Design review of a minibinder against an antibiotic biosynthesis monooxygenase

The target is an antibiotic biosynthesis monooxygenase from Actinomycetes, possibly a single domain of the protein. Its site comprises a helical stretch rich in charged and polar side chains, together with neighbouring loops and strands.

Target sequence: MAAAFRVMLRMEIKPGMGGEFERVWSEIGGSVTSHPANLGQWLSRSDEEGVYYIVSDWVDEPKFREFETSERHLEHRQKLHPYRSGGSMTTMHVVAHLPGSAEAGAAHTDWAVAR

The binder has 63 residues and meets the target with two helices.

Starting sequence: SRQEREIARLEERAAGLRAEARPLLKAYFLEDAIGKEDALRKFHAIRRKISAVERELERVRAE

Structure prediction before any mutation:
Amino acid sequence: MAAAFRVMLRMEIKPGMGGEFERVWSEIGGSVTSHPANLGQWLSRSDEEGVYYIVSDWVDEPKFREFETSERHLEHRQKLHPYRSGGSMTTMHVVAHLPGSAEAGAAHTDWAVAR
Amino acid sequence: SRQEREIARLEERAAGLRAEARPLLKAYFLEDAIGKEDALRKFHAIRRKISAVERELERVRAE
Repeated sequence: MAAAFRVMLRMEIKPGMGGEFERVWSEIGGSVTSHPANLGQWLSRSDEEGVYYIVSDWVDEPKFREFETSERHLEHRQKLHPYRSGGSMTTMHVVAHLPGSAEAGAAHTDWAVAR
Repeated sequence: SRQEREIARLEERAAGLRAEARPLLKAYFLEDAIGKEDALRKFHAIRRKISAVERELERVRAE
């Protein structure tokens, strides 16, 4: 099922705390992914030193906003907050998705035949 | 239907309350020690209102 609503969190992490932040994020991530409207999330290291991005996919905005204002979310953020020195949140409504060639496997068939 | 209209009304009320709660979460996590306790108290007050709307939604949906 494709996401209709996507949340991206920029997480600036205190110097030297990246390894522990990664471990804690993985340990507690179930509090987010167990929500019936969550489609999964990613934690990525940025090319910027000490910066991570979390991308969290949701079936729609209303269900994300239900989670966002829940006690579960407050508790989740309280556990991650000690590692964070700053950041921001960007929300996005997904308007299109084109599957990539690596996922589809067939995209290179026409190219190979035309050779 | 009347049930569908009541559900929509309650969902809109919950959405409004959640919109009020968002800046309080932001304020709590900005690490302003003076305002942090005030923001949390206000957030929990709104959470109580949201919970009441959620309980009413549950009752209406079960009809």

All structures and outcomes here are computed predictions rather than measurements, and real binding may differ. Each mutant is made from, and compared with, the working design, meaning the best one up to that point.

1. L30F+H44R improves predicted binding. On binder helix 1, Leu30 has no stable contact, whereas Phe30 lies against target Leu9, Arg77, Gly87, Ser88 and Met89. Target Arg84 gains hydrogen bonds to the backbone of binder Phe29 and Phe30, and a salt bridge to binder Asp32. Binder Tyr28 moves from target Leu74 and Gln78 to His81. On helix 2, Arg44 gives up the hydrogen bond that His44 makes to target Glu71. The new ring's reach onto the target's strands probably outweighs that loss, though the substitutions are not tested separately. Both enter the working design.

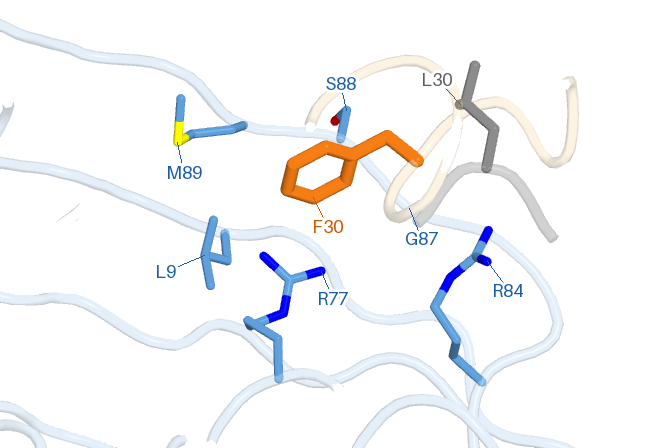
L30F near target Leu9, Arg77 and Met89, with the old binder laid onto the new pose, the old side chain gray, the new one orange and target residues blue. Each close-up shows one of several predicted models, with close polar atoms joined by dashes; the text goes by what most predictions agree on, which may be fewer bonds.

2. R18T+D32Y scores far below the working design. Before the change, Arg18 on binder helix 1 rests against target Glu66 and Thr69, and Asp32 in the binder's loop pairs with target Arg84. The mutant cannot be placed reliably, so its contacts are unknown. Threonine's shorter reach and tyrosine's lack of negative charge could each contribute.

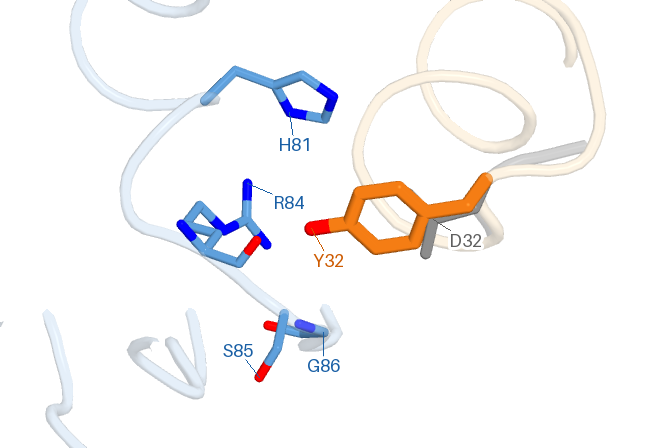
D32Y beside target His81, Arg84, Ser85 and Gly86.

3. With F29Y+F30Y, predicted binding is weaker. Binder Phe29 normally sits among target Leu74, Arg77, Gln78 and His81; of these, Tyr29 keeps only Arg77, and it hydrogen-bonds to target His73. Binder Tyr30 hydrogen-bonds to target Arg77 but leaves Leu9 and Met89, and binder Asp32 loses its salt bridge. The new polar bonds appear to be poor compensation for the lost packing.

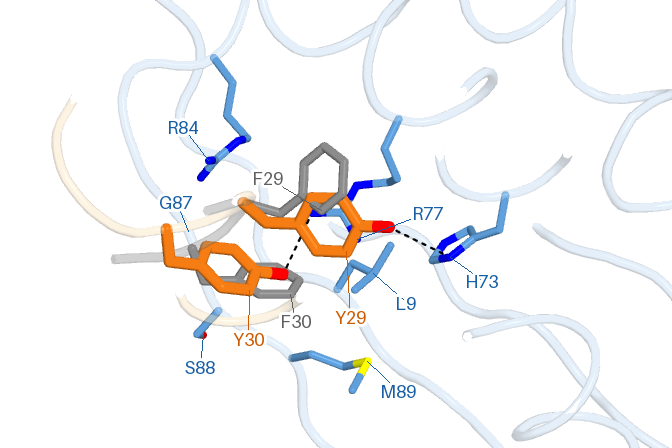
F29Y+F30Y among target Leu9, His73, Arg77, Arg84 and Met89.

4. R18D+F43R is expected to be a much weaker binder. Phe43 on binder helix 2 ordinarily covers target Thr69 and Leu74, and no dependable bound arrangement emerges for the mutant. Arginine would bring a charge onto that largely nonpolar patch, while binder Asp18 would put an acid near target Glu66. Either mismatch may be responsible.

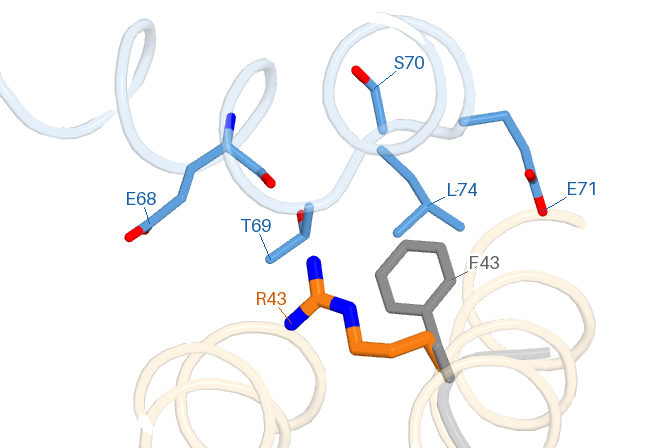
F43R near target Thr69, Glu71 and Leu74, with the mutant laid onto the earlier design's pose.

5. F29M+F43M greatly reduces predicted binding. Both substitutions remove binder rings that touch target Leu74, one from each helix, and the resulting complex is too uncertain to interpret. Methionine is hydrophobic but flexible, which suggests that at least one of these positions needs the shape of a flat ring as well as a nonpolar surface.

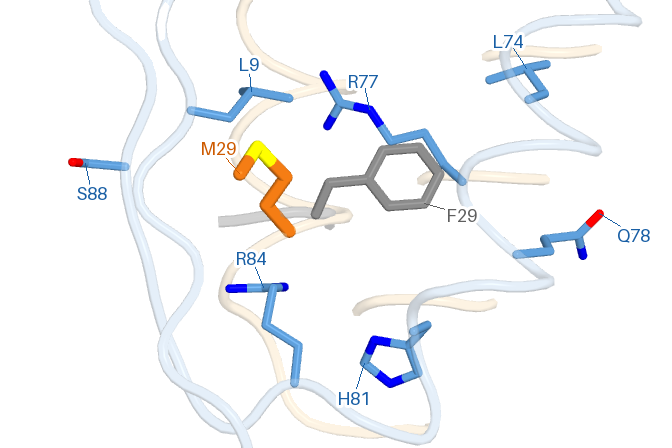
F29M with target Leu74, Arg77, Gln78 and His81.

6. R18D+F29L scores below the working design. Binder Asp18 hydrogen-bonds to target Thr69 but lacks arginine's contact with Glu66. Binder Leu29 retains target Arg77 and the backbone bond to Arg84, while losing Leu74, Gln78 and His81. Elsewhere, binder Asp32 loses its salt bridge, Arg22 gains one with target Glu68, and binder Tyr28 settles against target Leu74 and Gln78. Leucine may fill the phenylalanine's space only partly, although its effect cannot be separated from that of Asp18.

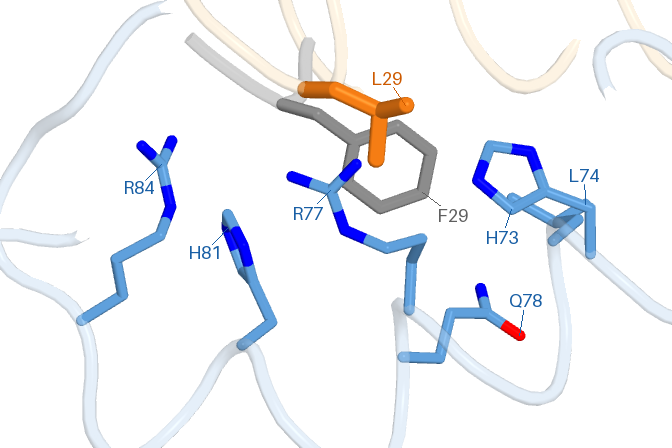
F29L with target Leu74, Arg77, His81 and Arg84.

7. For R18K+F29H, predicted binding is much weaker. No trustworthy pose shows what becomes of the contacts made by binder Arg18 and Phe29. Lysine preserves the positive charge and histidine preserves a ring, so such resemblance seems insufficient at one or both positions. Histidine, being smaller and more polar, may be a poor partner for target Leu74.

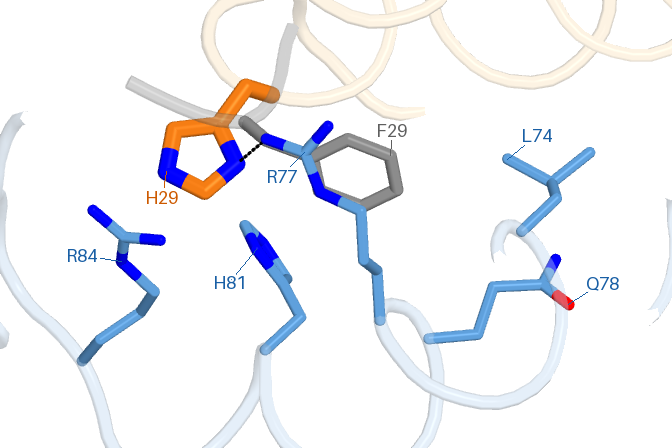
F29H alongside target Leu74, Arg77, Gln78 and His81.

8. F29R+L40A scores far below the working design. Binder Phe29 and Leu40, the latter on helix 2, both touch target Leu74 before the change; afterwards the binder's placement is uncertain. Alanine probably leaves that leucine less covered, and arginine may be repelled by target Arg77 and Arg84.

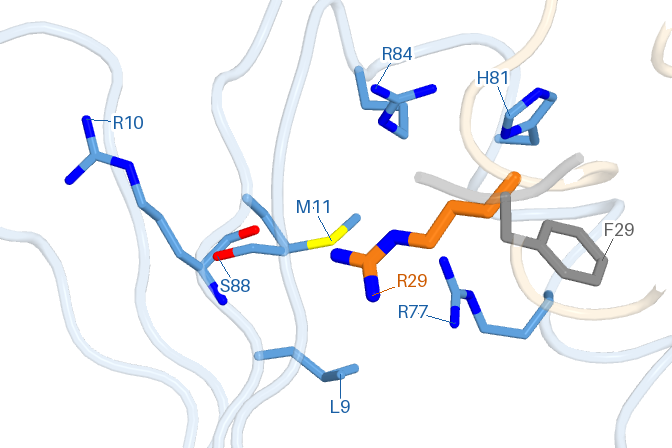
F29R near target Arg77, His81 and Arg84, with the mutant laid onto the earlier design's pose.

9. With R18F+I50V, predicted binding is sharply reduced. Binder Phe18 still touches target Glu66 and Thr69 and adds Arg65, while Val50 on binder helix 2 loses only isoleucine's glancing contact with Thr69. These contacts do not explain so large a drop. Loss of a positive charge near target Glu66, or poorer packing within the binder, might contribute.

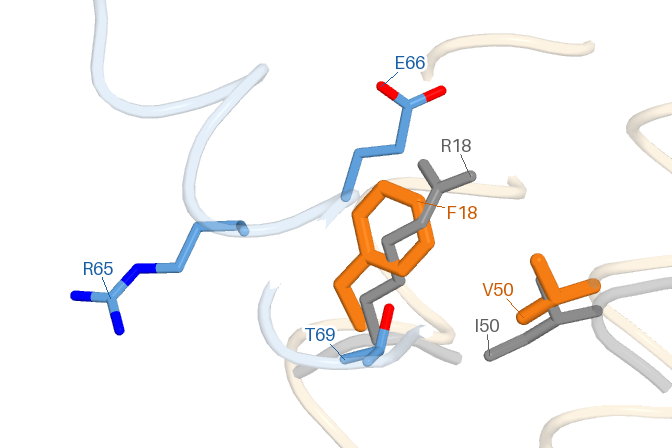
R18F+I50V with target Arg65, Glu66 and Thr69.

10. Y28F+F29Q is expected to be a far weaker binder. The original binder residues both lean on target His81, and the mutant yields no reliable complex. Phe28 removes only a hydroxyl, whereas Gln29 exchanges a well-packed ring for a polar amide. The latter is the likelier cause, though this pair does not isolate it.

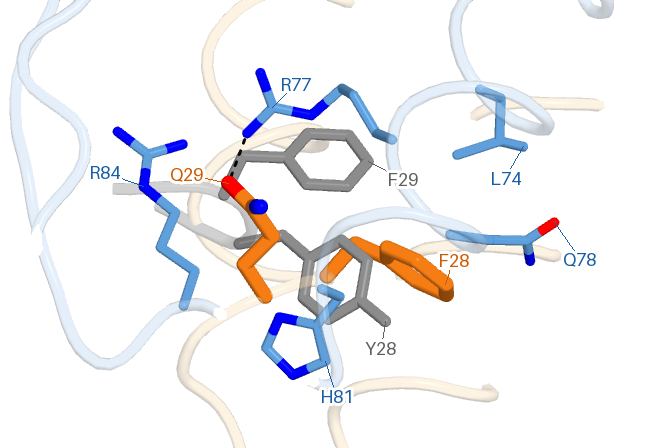
Y28F+F29Q beside target Leu74, Arg77, Gln78 and His81.

11. R22K+F30Y makes predicted binding much weaker. On binder helix 1, Lys22 stays near the like charge of target Arg65 but loses arginine's packing against Glu68. Binder Tyr30 keeps target Leu9, Arg77 and Met89 while losing Gly87 and Ser88. As in mutant 3, tyrosine covers only part of the surface that phenylalanine reaches, hinting that the hydroxyl fits poorly, but both cases include another substitution.

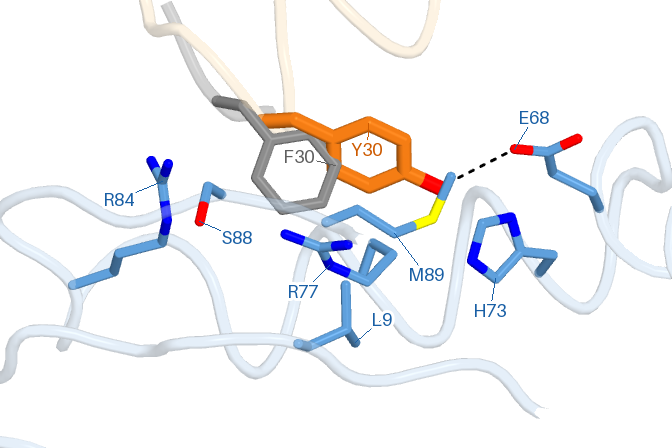
F30Y among target Leu9, Arg77, Ser88 and Met89.

12. R5E+F30L leaves predicted binding essentially unchanged, and neither substitution is kept. Binder position 5, early in helix 1, makes no lasting target contact with either side chain. Binder Leu30 holds target Ser88 and Met89 and the backbone bond to Arg84, but loses Leu9, Arg77 and Gly87; binder Arg47 adds packing against target Glu71. Leucine is therefore tolerated in this setting, which cautions against crediting Phe30 alone for the gain in mutant 1.

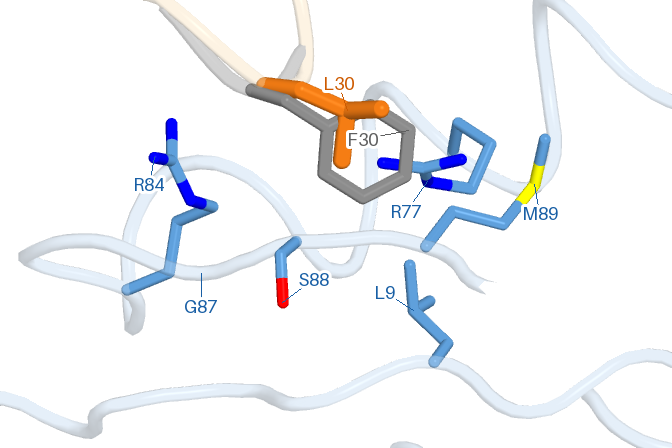
F30L with target Leu9, Arg84, Ser88 and Met89.

13. Y28Q+F43I scores far below the working design. Binder Gln28 hydrogen-bonds to target Arg77 in place of tyrosine's packing against His81, and binder Ile43 keeps target Leu74 but loses Thr69. The binder shifts: its Leu25 gains contact with target Arg77, its Phe29 leaves Leu74 and Arg77 for Arg84, and its Arg22 comes off Glu68. One or both of the replaced rings probably help to hold the helices in position.

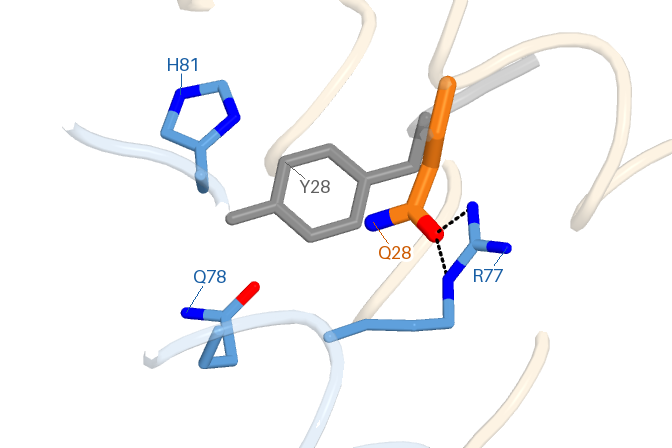
Y28Q near target Arg77, Gln78 and His81.

14. For F30N+F43S, predicted binding is greatly reduced. Small polar side chains replace the binder ring facing the target's strands and the one covering target Thr69 and Leu74. No credible pose remains, plausibly because nonpolar packing is removed from two parts of the interface at once.

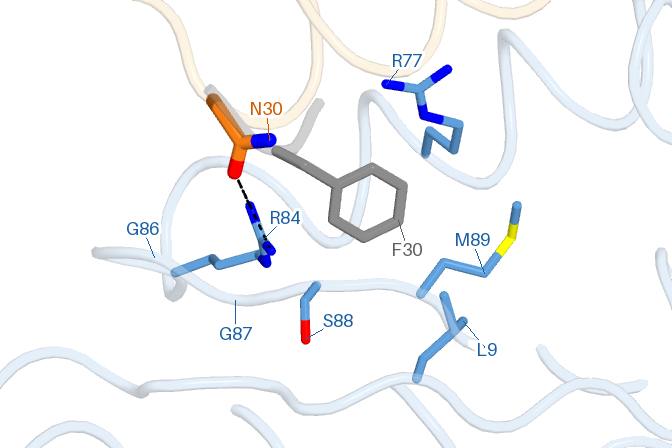
F30N beside target Leu9, Arg77, Gly87, Ser88 and Met89.

15. K36E+A39F is expected to be a stronger binder. Both positions lie on binder helix 2. Ala39 has no persistent target contact, but Phe39 reaches target Leu74, joining binder Phe29, Leu40 and Phe43 around it. Binder residue 36 only grazes target Gln78 as either lysine or glutamate, and binder Phe29 loses its contact with Gln78. Fuller burial of Leu74 is a likely explanation, though the charge reversal may also help. Both substitutions join the working design.

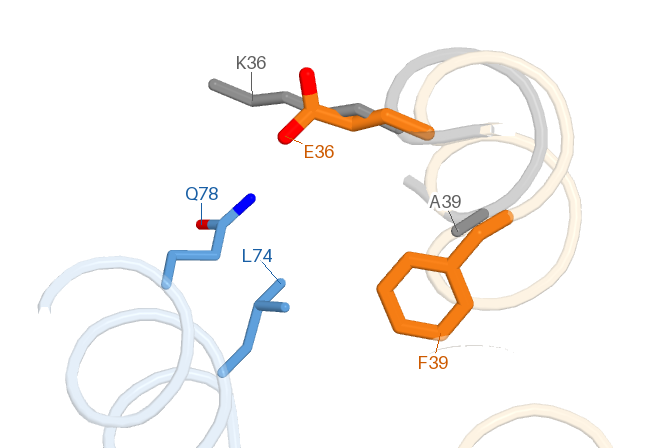
K36E+A39F with target Leu74 and Gln78.

16. With R18A+Y28G, predicted binding is far weaker than for the updated working design. Binder Ala18 loses target Glu66 and scarcely reaches Thr69. Binder Gly28 has no side chain to lay against target His81, and its backbone bonds to Arg77. Binder Phe29 trades target His81 for His73, while binder Phe30 loses target Arg77 and Gly87. A new backbone bond from Phe30 to target Ser88 and a salt bridge from binder Glu36 to target Arg77 apparently fail to compensate. Glycine may also destabilize helix 1.

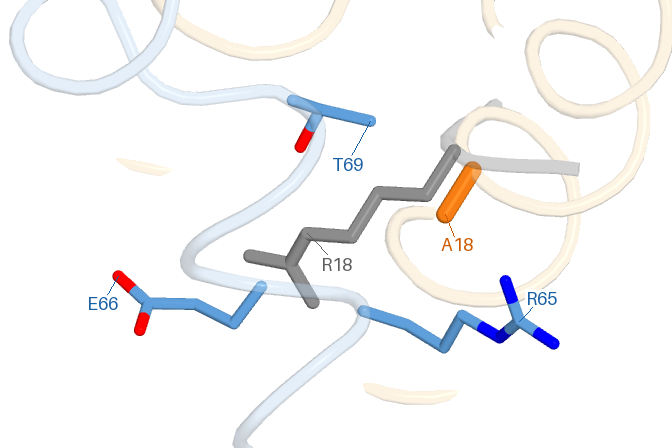
R18A near target Arg65, Glu66 and Thr69.

The best design overall is mutant 15, which carries L30F+K36E+A39F+H44R relative to the start. It scores far above the starting design, and its interface is predicted with confidence.

Final sequence: SRQEREIARLEERAAGLRAEARPLLKAYFFEDAIGEEDFLRKFRAIRRKISAVERELERVRAE

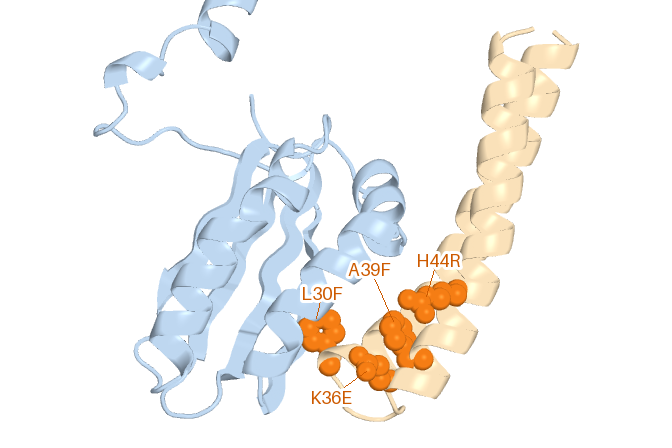
The whole final complex, with the target pale blue, the binder pale orange and side chains that differ from the start as orange spheres.

The predictions favor a hydrophobic cluster around target Leu74, built from binder Phe29, Phe39, Leu40 and Phe43, with Tyr28 and Phe29 resting against target His81. Every mutant that replaces binder Tyr28, Phe29 or Phe43 fares worse, although each carries a second substitution. At binder position 30, they favor a nonpolar side chain facing target Ser88 and Met89: phenylalanine covers more surface, but leucine performs similarly alongside R5E.

Around this core, the favored design pairs binder Asp32 with target Arg84 and uses arginines along the target's helical stretch. Binder Arg18 lies against target Glu66 and Thr69, and binder Arg47 hydrogen-bonds to the Thr69 backbone. Binder Arg22 forms a salt bridge with target Glu61 and joins binder Leu25 against target Glu68. The predictions argue against shrinking the core rings at binder positions 28, 29 and 43, putting polar or charged groups at 29, 30 or 43, and replacing Arg18. Where a new hydrogen bond comes at the expense of established ring packing, they favor keeping the packing.